# Shaping a minibinder for an OmpR/PhoB-type domain

The target is an OmpR/PhoB-type domain-containing protein from Eubacteriales. Its binding site spans several helices and loops, mixing hydrophobic patches with acidic side chains, and the design that meets it is a four-stranded, 64-residue minibinder.

Target sequence: MKKNIGYVNLDSSIALWLMEHLPPGELKNGIEDLLNKECSSLILESDTDELSVWDHSVIRCGTLEIYPKSRKVEQNGTEISLTPKEFDILLFLARNRGEVFTKEQIYQAVWDGEYLMDDSNIMAFIRKIRKKIEPNPDAPEYIVTIWGIGYKFSDRL

Starting binder: QRLEFPSPNQPLEAVHRFDDGTVVSIYIFLLRREGRELELLLIFVVYRNGEKYSFARRVRVEQQ

All structures and effects on binding here are computed predictions, not measurements. Mutations are always in the binder, and each variant is compared with its parent, the best design so far.

## Strands 3 and 4

If L42Y, I43V and R58Y are made together, does binding suffer?

Result: Yes, predicted binding suffers badly. In the parent, binder L42 grazes target L18 and L27, binder I43 rests on target Q105 and A109, and binder R58 forms a salt bridge with target E99. The variant cannot be placed reliably on the target, so its contacts offer no explanation.

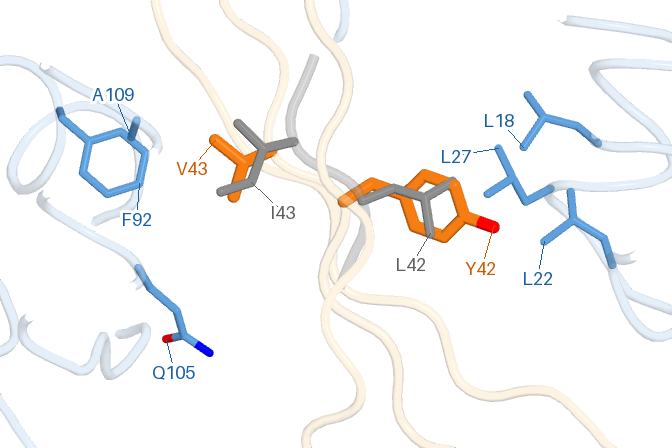
I43V and L42Y near target L18, L27, Q105 and A109, with old side chains gray, new ones orange and target residues blue. Throughout, dashed lines are the polar contacts of just the one model drawn; the discussion ignores those that don't recur across predictions.

Does Y53V reduce the binder's affinity?

Result: No, it raises predicted affinity, and this variant becomes the parent. The tyrosine touches target W54, whereas valine meets both target V53 and W54. Binder R48 and E51 also reach that tryptophan, suggesting that the smaller side chain lets its neighbors settle closer.

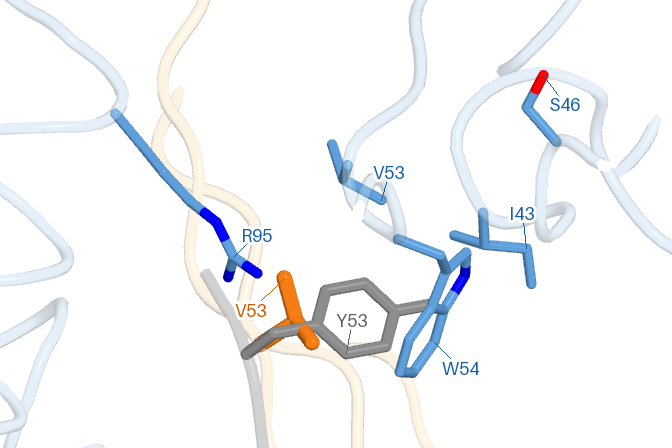
Y53V beside target V53 and W54.

## Around strand 1

Would G21Y tighten or loosen the grip?

Result: Loosen it, by prediction. Binder G21, on strand 2, only brushes target K2, and tyrosine finds no lasting partner. Binder A14 also loses target L10, so the added bulk seems to buy nothing.

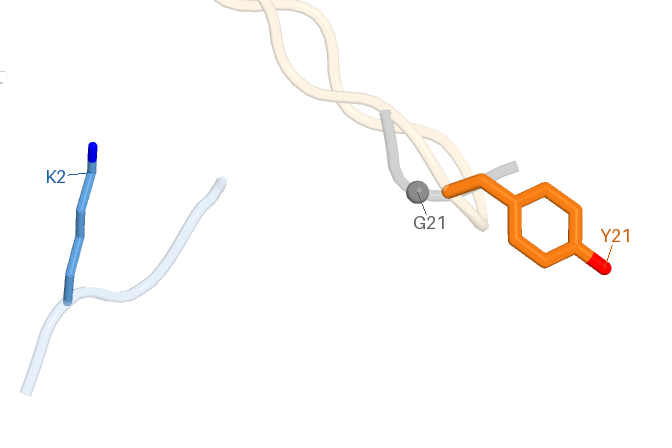
G21Y near target K2.

Before H16F goes on an order sheet, does it hurt binding?

Result: No, it is predicted to be essentially neutral, and the parent stays. This strand 1 position trades target V8 for target A15, L34 and L35. That greasy patch suits phenylalanine, but gains and losses may cancel: binder L42 picks up target L18 while binder A14 loses target L10.

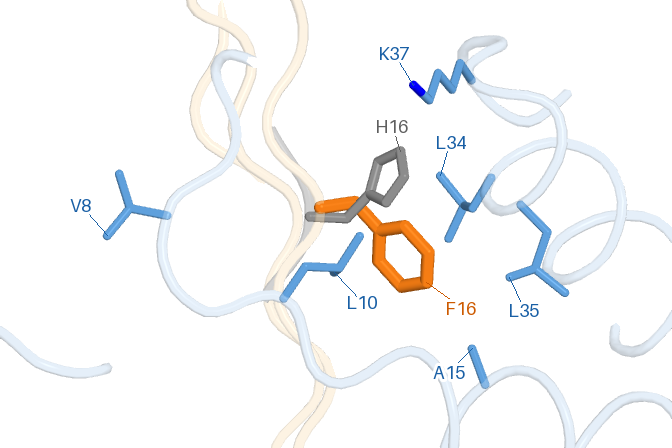
H16F among target V8, A15, L34 and L35.

Is H16L predicted to improve on the parent?

Result: No, it is roughly equal and is not kept. Leucine retains target V8 and adds target L34. Binder L42 again gains target L18, but binder V59 slips off target P23 and L27.

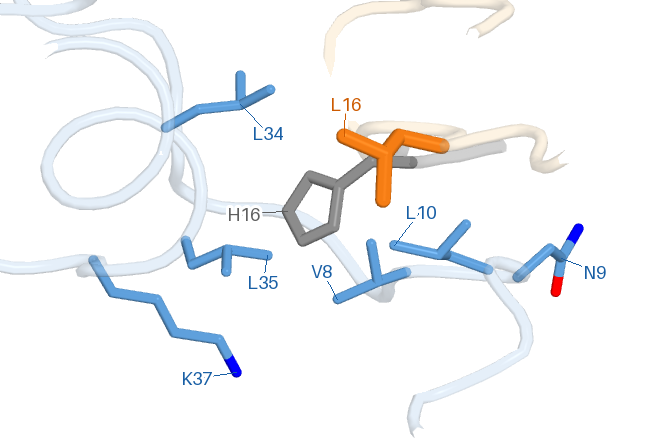
H16L near target V8 and L34.

If Q1S, H16F, D19E and E62R are combined, does binding suffer?

Result: No, modelled binding holds steady, and the parent stays. Serine gives up a backbone hydrogen bond to target W17, while phenylalanine nestles against target Y7, A15, L34 and L35. The glutamate's backbone bonds to that of target G6, and position 62 still only skims target H21. New contacts need not add up to a better design.

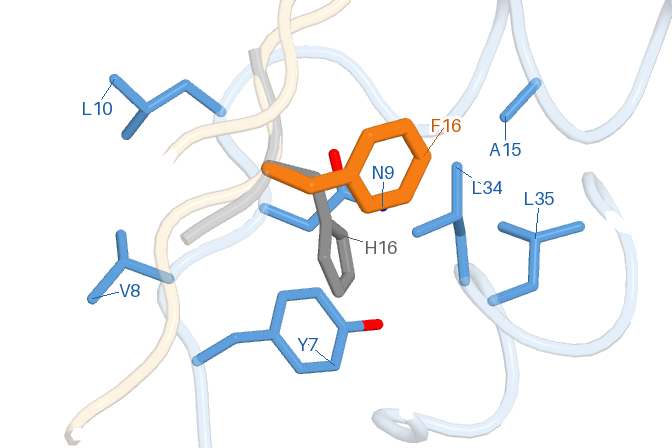
H16F beside target Y7, A15, L34 and L35.

Do A14T, H16F and F18Y together reduce affinity?

Result: No, they raise predicted affinity, and all three carry forward. Where alanine touched target L10, threonine contacts target I14 and hydrogen-bonds to target N9 and the D11 backbone. Phenylalanine occupies its hydrophobic patch, and tyrosine keeps contact with target L34 while bonding to its backbone. Neighboring backbone hydrogen bonds form with target G6, V8 and N9, suggesting that strand 1 seats better as a whole.

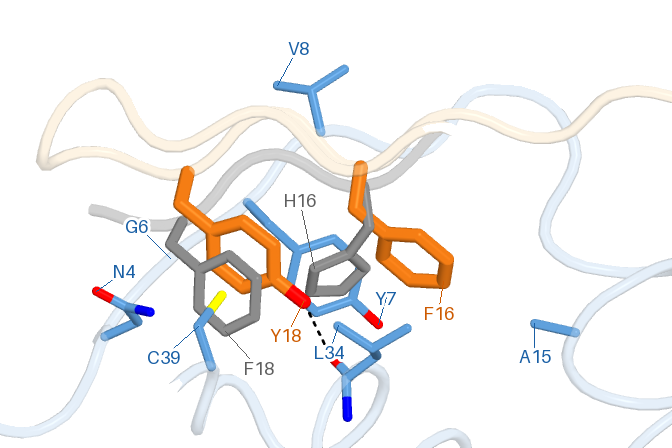
F18Y and H16F near target Y7, A15, L34 and C39.

## The termini and the strand 3–4 hairpin

Would L3Y, V46Q and V53L tighten or loosen the grip?

Result: Loosen it greatly, in the model. Tyrosine keeps target W17 and adds I14, glutamine stays against target W54, and leucine extends to target V53 and R95. However, binder F16 and Y18 lose target Y7, and a backbone bond to target V8 disappears. The larger side chains may shift the binder at strand 1's expense.

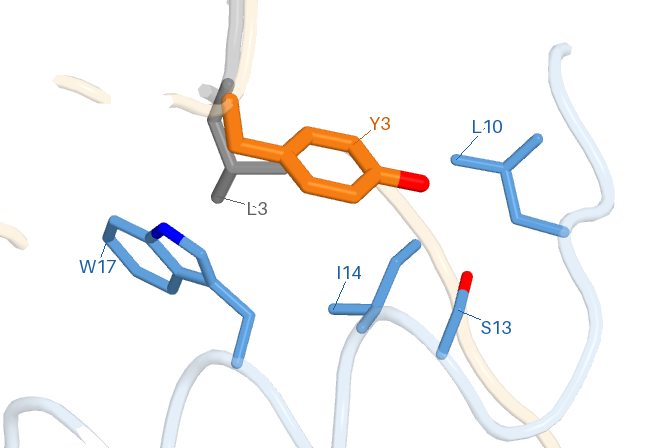
L3Y beside target I14 and W17.

Before ordering Q1S, Y47R, E62R and Q64N together, should we expect them to hurt binding?

Result: No, they are predicted to help, and all four join the parent. Binder Y47 has no stable partner, but arginine there forms salt bridges with target D112 and E114, a natural charge match. Position 1 exchanges its hydrogen bond to target W17 for one to target E20, and the backbone of binder N64 bonds to target H21. Binder R62 remains peripheral, while binder K52 gains a salt bridge with target D88. No single mutation can claim the credit.

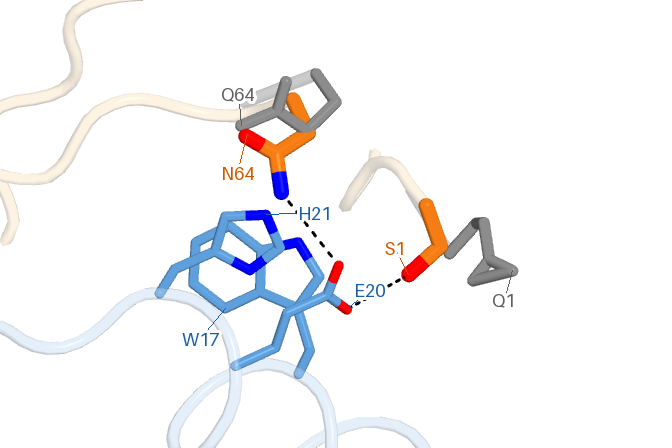
Q1S and Q64N near target W17, E20 and H21.

## Strand 1 and the acidic face

Is E13M a predicted improvement on the parent?

Result: No, it is about equal and is left behind. Glutamate and methionine alike hardly reach target I14, which probably makes their chemistry unimportant here. Binder F44 loses target L42 without evident cost.

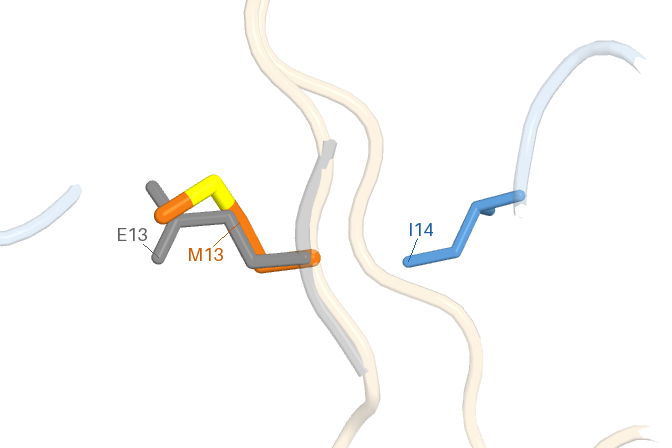
E13M near target I14.

If S25R is made, does binding suffer?

Result: Yes, predicted binding suffers. On strand 2, serine's hydrogen bond to target D112 becomes a salt bridge, and binder I43 and S54 gain target F92. These contacts don't explain the decline, though a long arginine may be awkward at an aspartate already engaged by binder Y27 and R47.

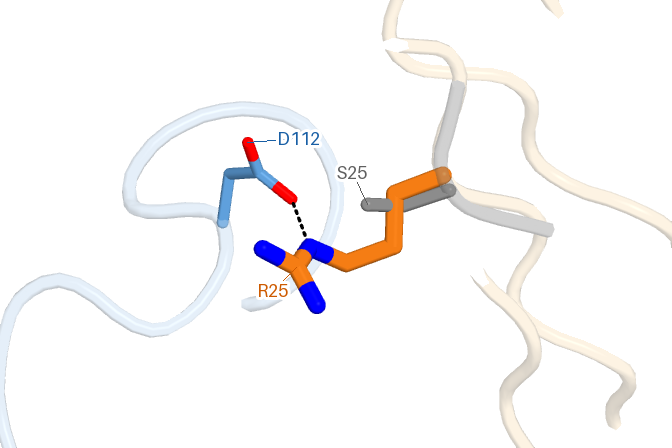
S25R beside target D112.

Does reverting position 14 with T14A reduce affinity?

Result: Yes, it reduces computed affinity. Alanine still touches target I14 but loses the hydrogen bond to the backbone of target D11. This mutation isolates the threonine, whose hydroxyl appears to contribute.

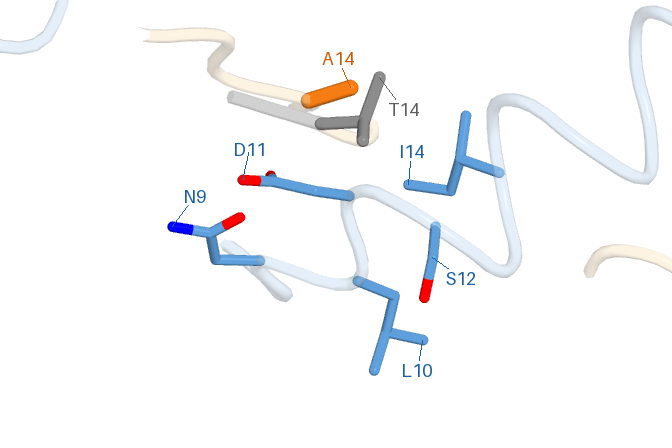
T14A near target D11 and I14.

Would R2Y, L12I, V45N and R48F tighten or loosen the grip?

Result: Loosen it, the prediction says. Position 2 stays marginal, isoleucine settles against target I14, and position 48 moves from target L44 to W54. Asparagine retains valine's contacts with target A109 and D112, adding hydrogen bonds to that aspartate and the nearby backbone. Those bonds may not repay the cost of pulling an amide out of water, but the mutations cannot be separated.

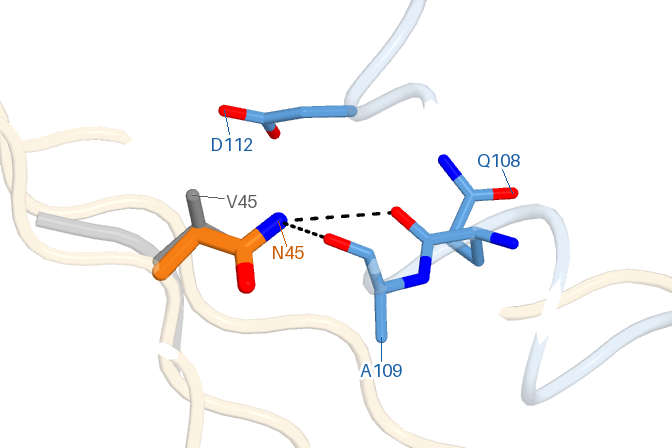
V45N among target Q108, A109 and D112.

Before E13T, F29K and R58Q go into an order, do they hurt binding?

Result: Yes, expected binding drops sharply. Position 13 remains on the fringe. Lysine swaps the phenyl ring's packing against target Q105 and Q108 for a salt bridge with target E104, while glutamine forfeits the bridge to target E99. Other contacts with target F101, Q108 and A109 vanish too, probably more than a new ion pair can offset.

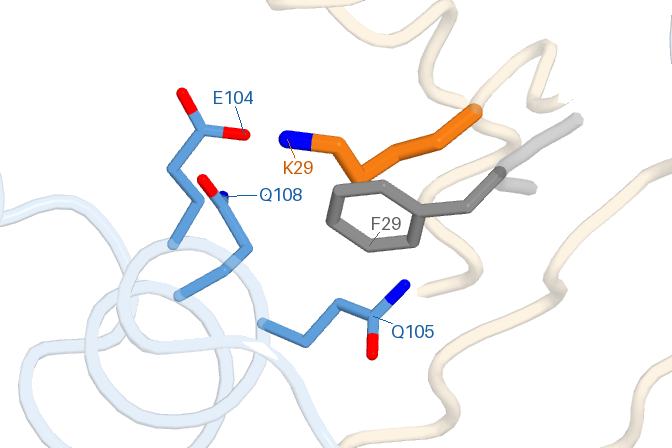
F29K near target E104, Q105 and Q108.

Is Y18W predicted to be a step up from the parent?

Result: No, a step backward. Tryptophan hydrogen-bonds to the backbone of target K37 instead of L34. Binder F16 loses target A15 and binder A56 loses target F92, so the larger ring may disturb the surrounding fit.

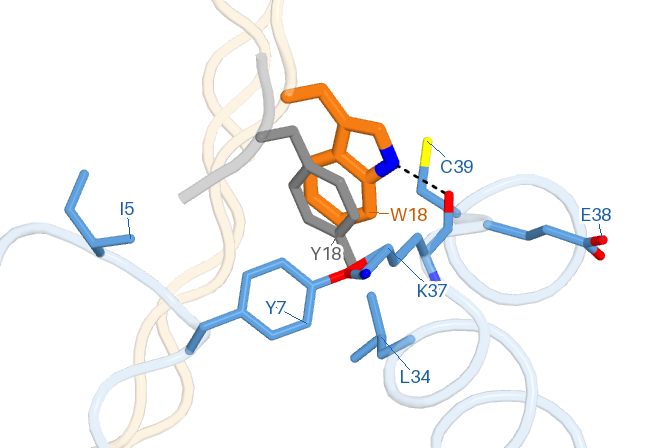
Y18W beside target L34, K37, E38 and C39.

## Across both faces of the sheet

If R17M, V45R, E51V and V59F are made together, does binding suffer?

Result: Yes, severely, in the model. Methionine gains backbone bonds to target Y7 and V8, valine at 51 finds no regular partner, and phenylalanine at 59 loses target P23. Arginine at 45 bonds to the backbone of target Q108 and W111, while binder Y27 lets go of target D112. Crowding around that aspartate is one plausible cause.

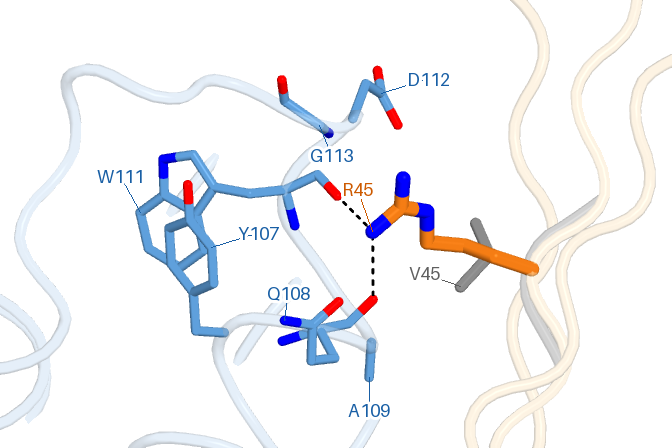
V45R near target Q108, A109, W111 and D112.

Do L3A, N9S and V24I reduce affinity?

Result: Yes, predicted affinity falls steeply. Isoleucine touches target L34 as valine does, but the shortened loop residues at 3 and 9 lose target W17 and E104, respectively. Binder V61 and Q63 also leave target W17, suggesting that the two ends of the chain hold this ring cooperatively.

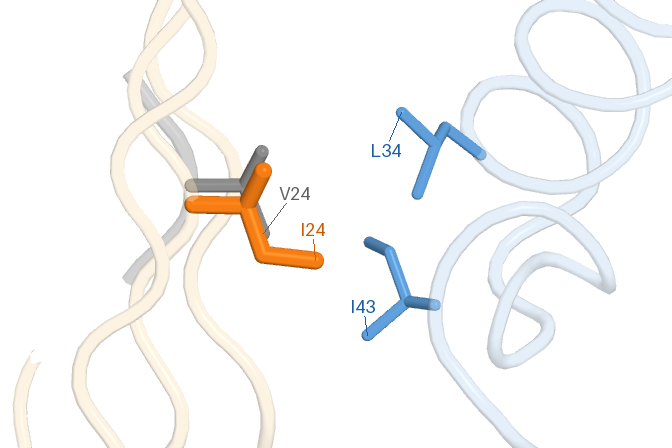
V24I near target L34 and I43.

Would V15Y, Y18L, V61S and N64Y tighten or loosen the grip?

Result: Loosen it considerably, as modelled. Tyrosine at 15 reaches target N9, but leucine at 18 loses the hydrogen bond to target L34 and most of its packing. Serine surrenders target H21 and L22, and position 64 loses its bond to target H21. Both strand 1 and the binder's tail seem less well anchored.

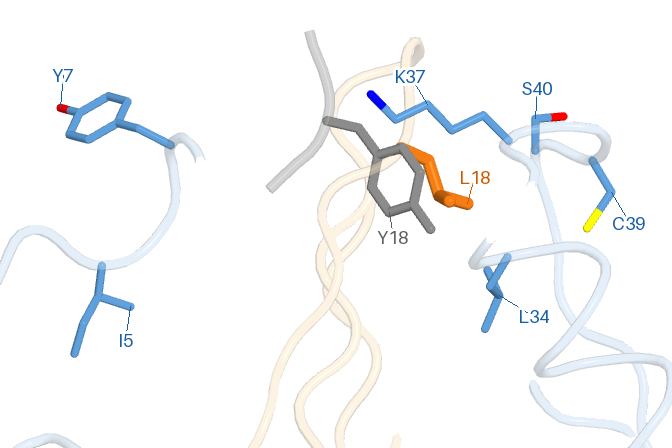
Y18L beside target L34, K37 and C39.

Before R17H, F29H and R62Q are ordered, do they hurt binding?

Result: Yes, predicted binding weakens. Histidine at 17 adds a backbone bond to target V8, and position 62 stays peripheral. Histidine at 29 hydrogen-bonds to target Q105 and Q108 but no longer lies against the latter. Binder P11 and L41 also lose contact with these glutamines, and binder K52 switches from target D88 to E114. Polar bonds may be a poor substitute for packing on this helix.

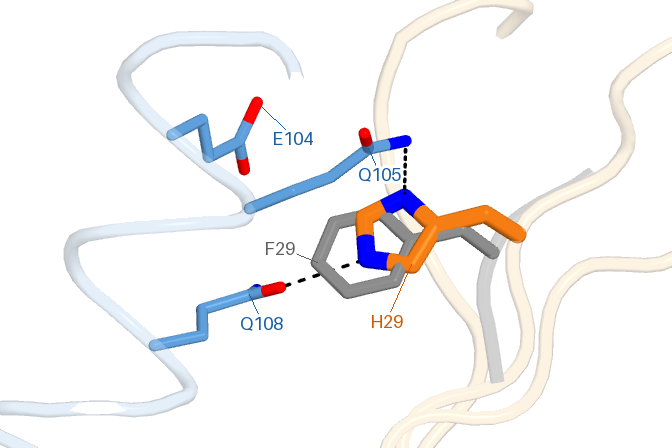
F29H near target E104, Q105 and Q108.

## The whole interface

The best design carries Q1S, A14T, H16F, F18Y, Y47R, Y53V, E62R and Q64N. It is predicted to bind far better than the starting binder, with a confidently modelled interface.

Final binder: SRLEFPSPNQPLETVFRYDDGTVVSIYIFLLRREGRELELLLIFVVRRNGEKVSFARRVRVRQN

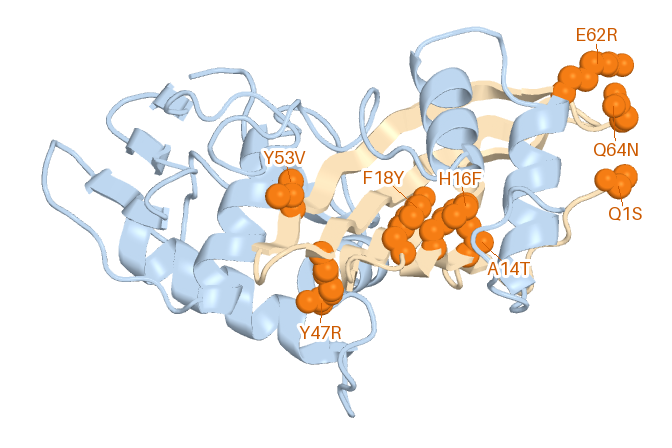
The final complex, with the target pale blue, the binder pale orange and side chains that differ from the start as orange spheres.

The predictions favor broad hydrophobic contact bordered by well-placed polar groups. Binder L3, L38, L40 and V61 gather around target W17, while binder L42, F44, F55 and V59 cover neighboring nonpolar surface. Beside target W54, position 53 does better with compact valine than with tyrosine. On strand 1, threonine at 14 and tyrosine at 18 combine packing with hydrogen bonds to the target backbone. Phenylalanine fits at 16, although it brings no predicted gain alone.

On the acidic face, the favored design pairs binder R47 with target D112 and E114, binder K52 with target D88, and binder R58 with target E99. It also keeps a small serine at 25, a phenyl ring at 29 and valine at 45.

The predictions discourage tyrosine at 21, tryptophan at 18 and arginine at 25. Less certainly, because the mutations come in groups, they argue against polar replacements at 29 and 45 and against trimming the side chains around target W17. A new hydrogen bond or salt bridge looks most useful when it leaves the main packing intact.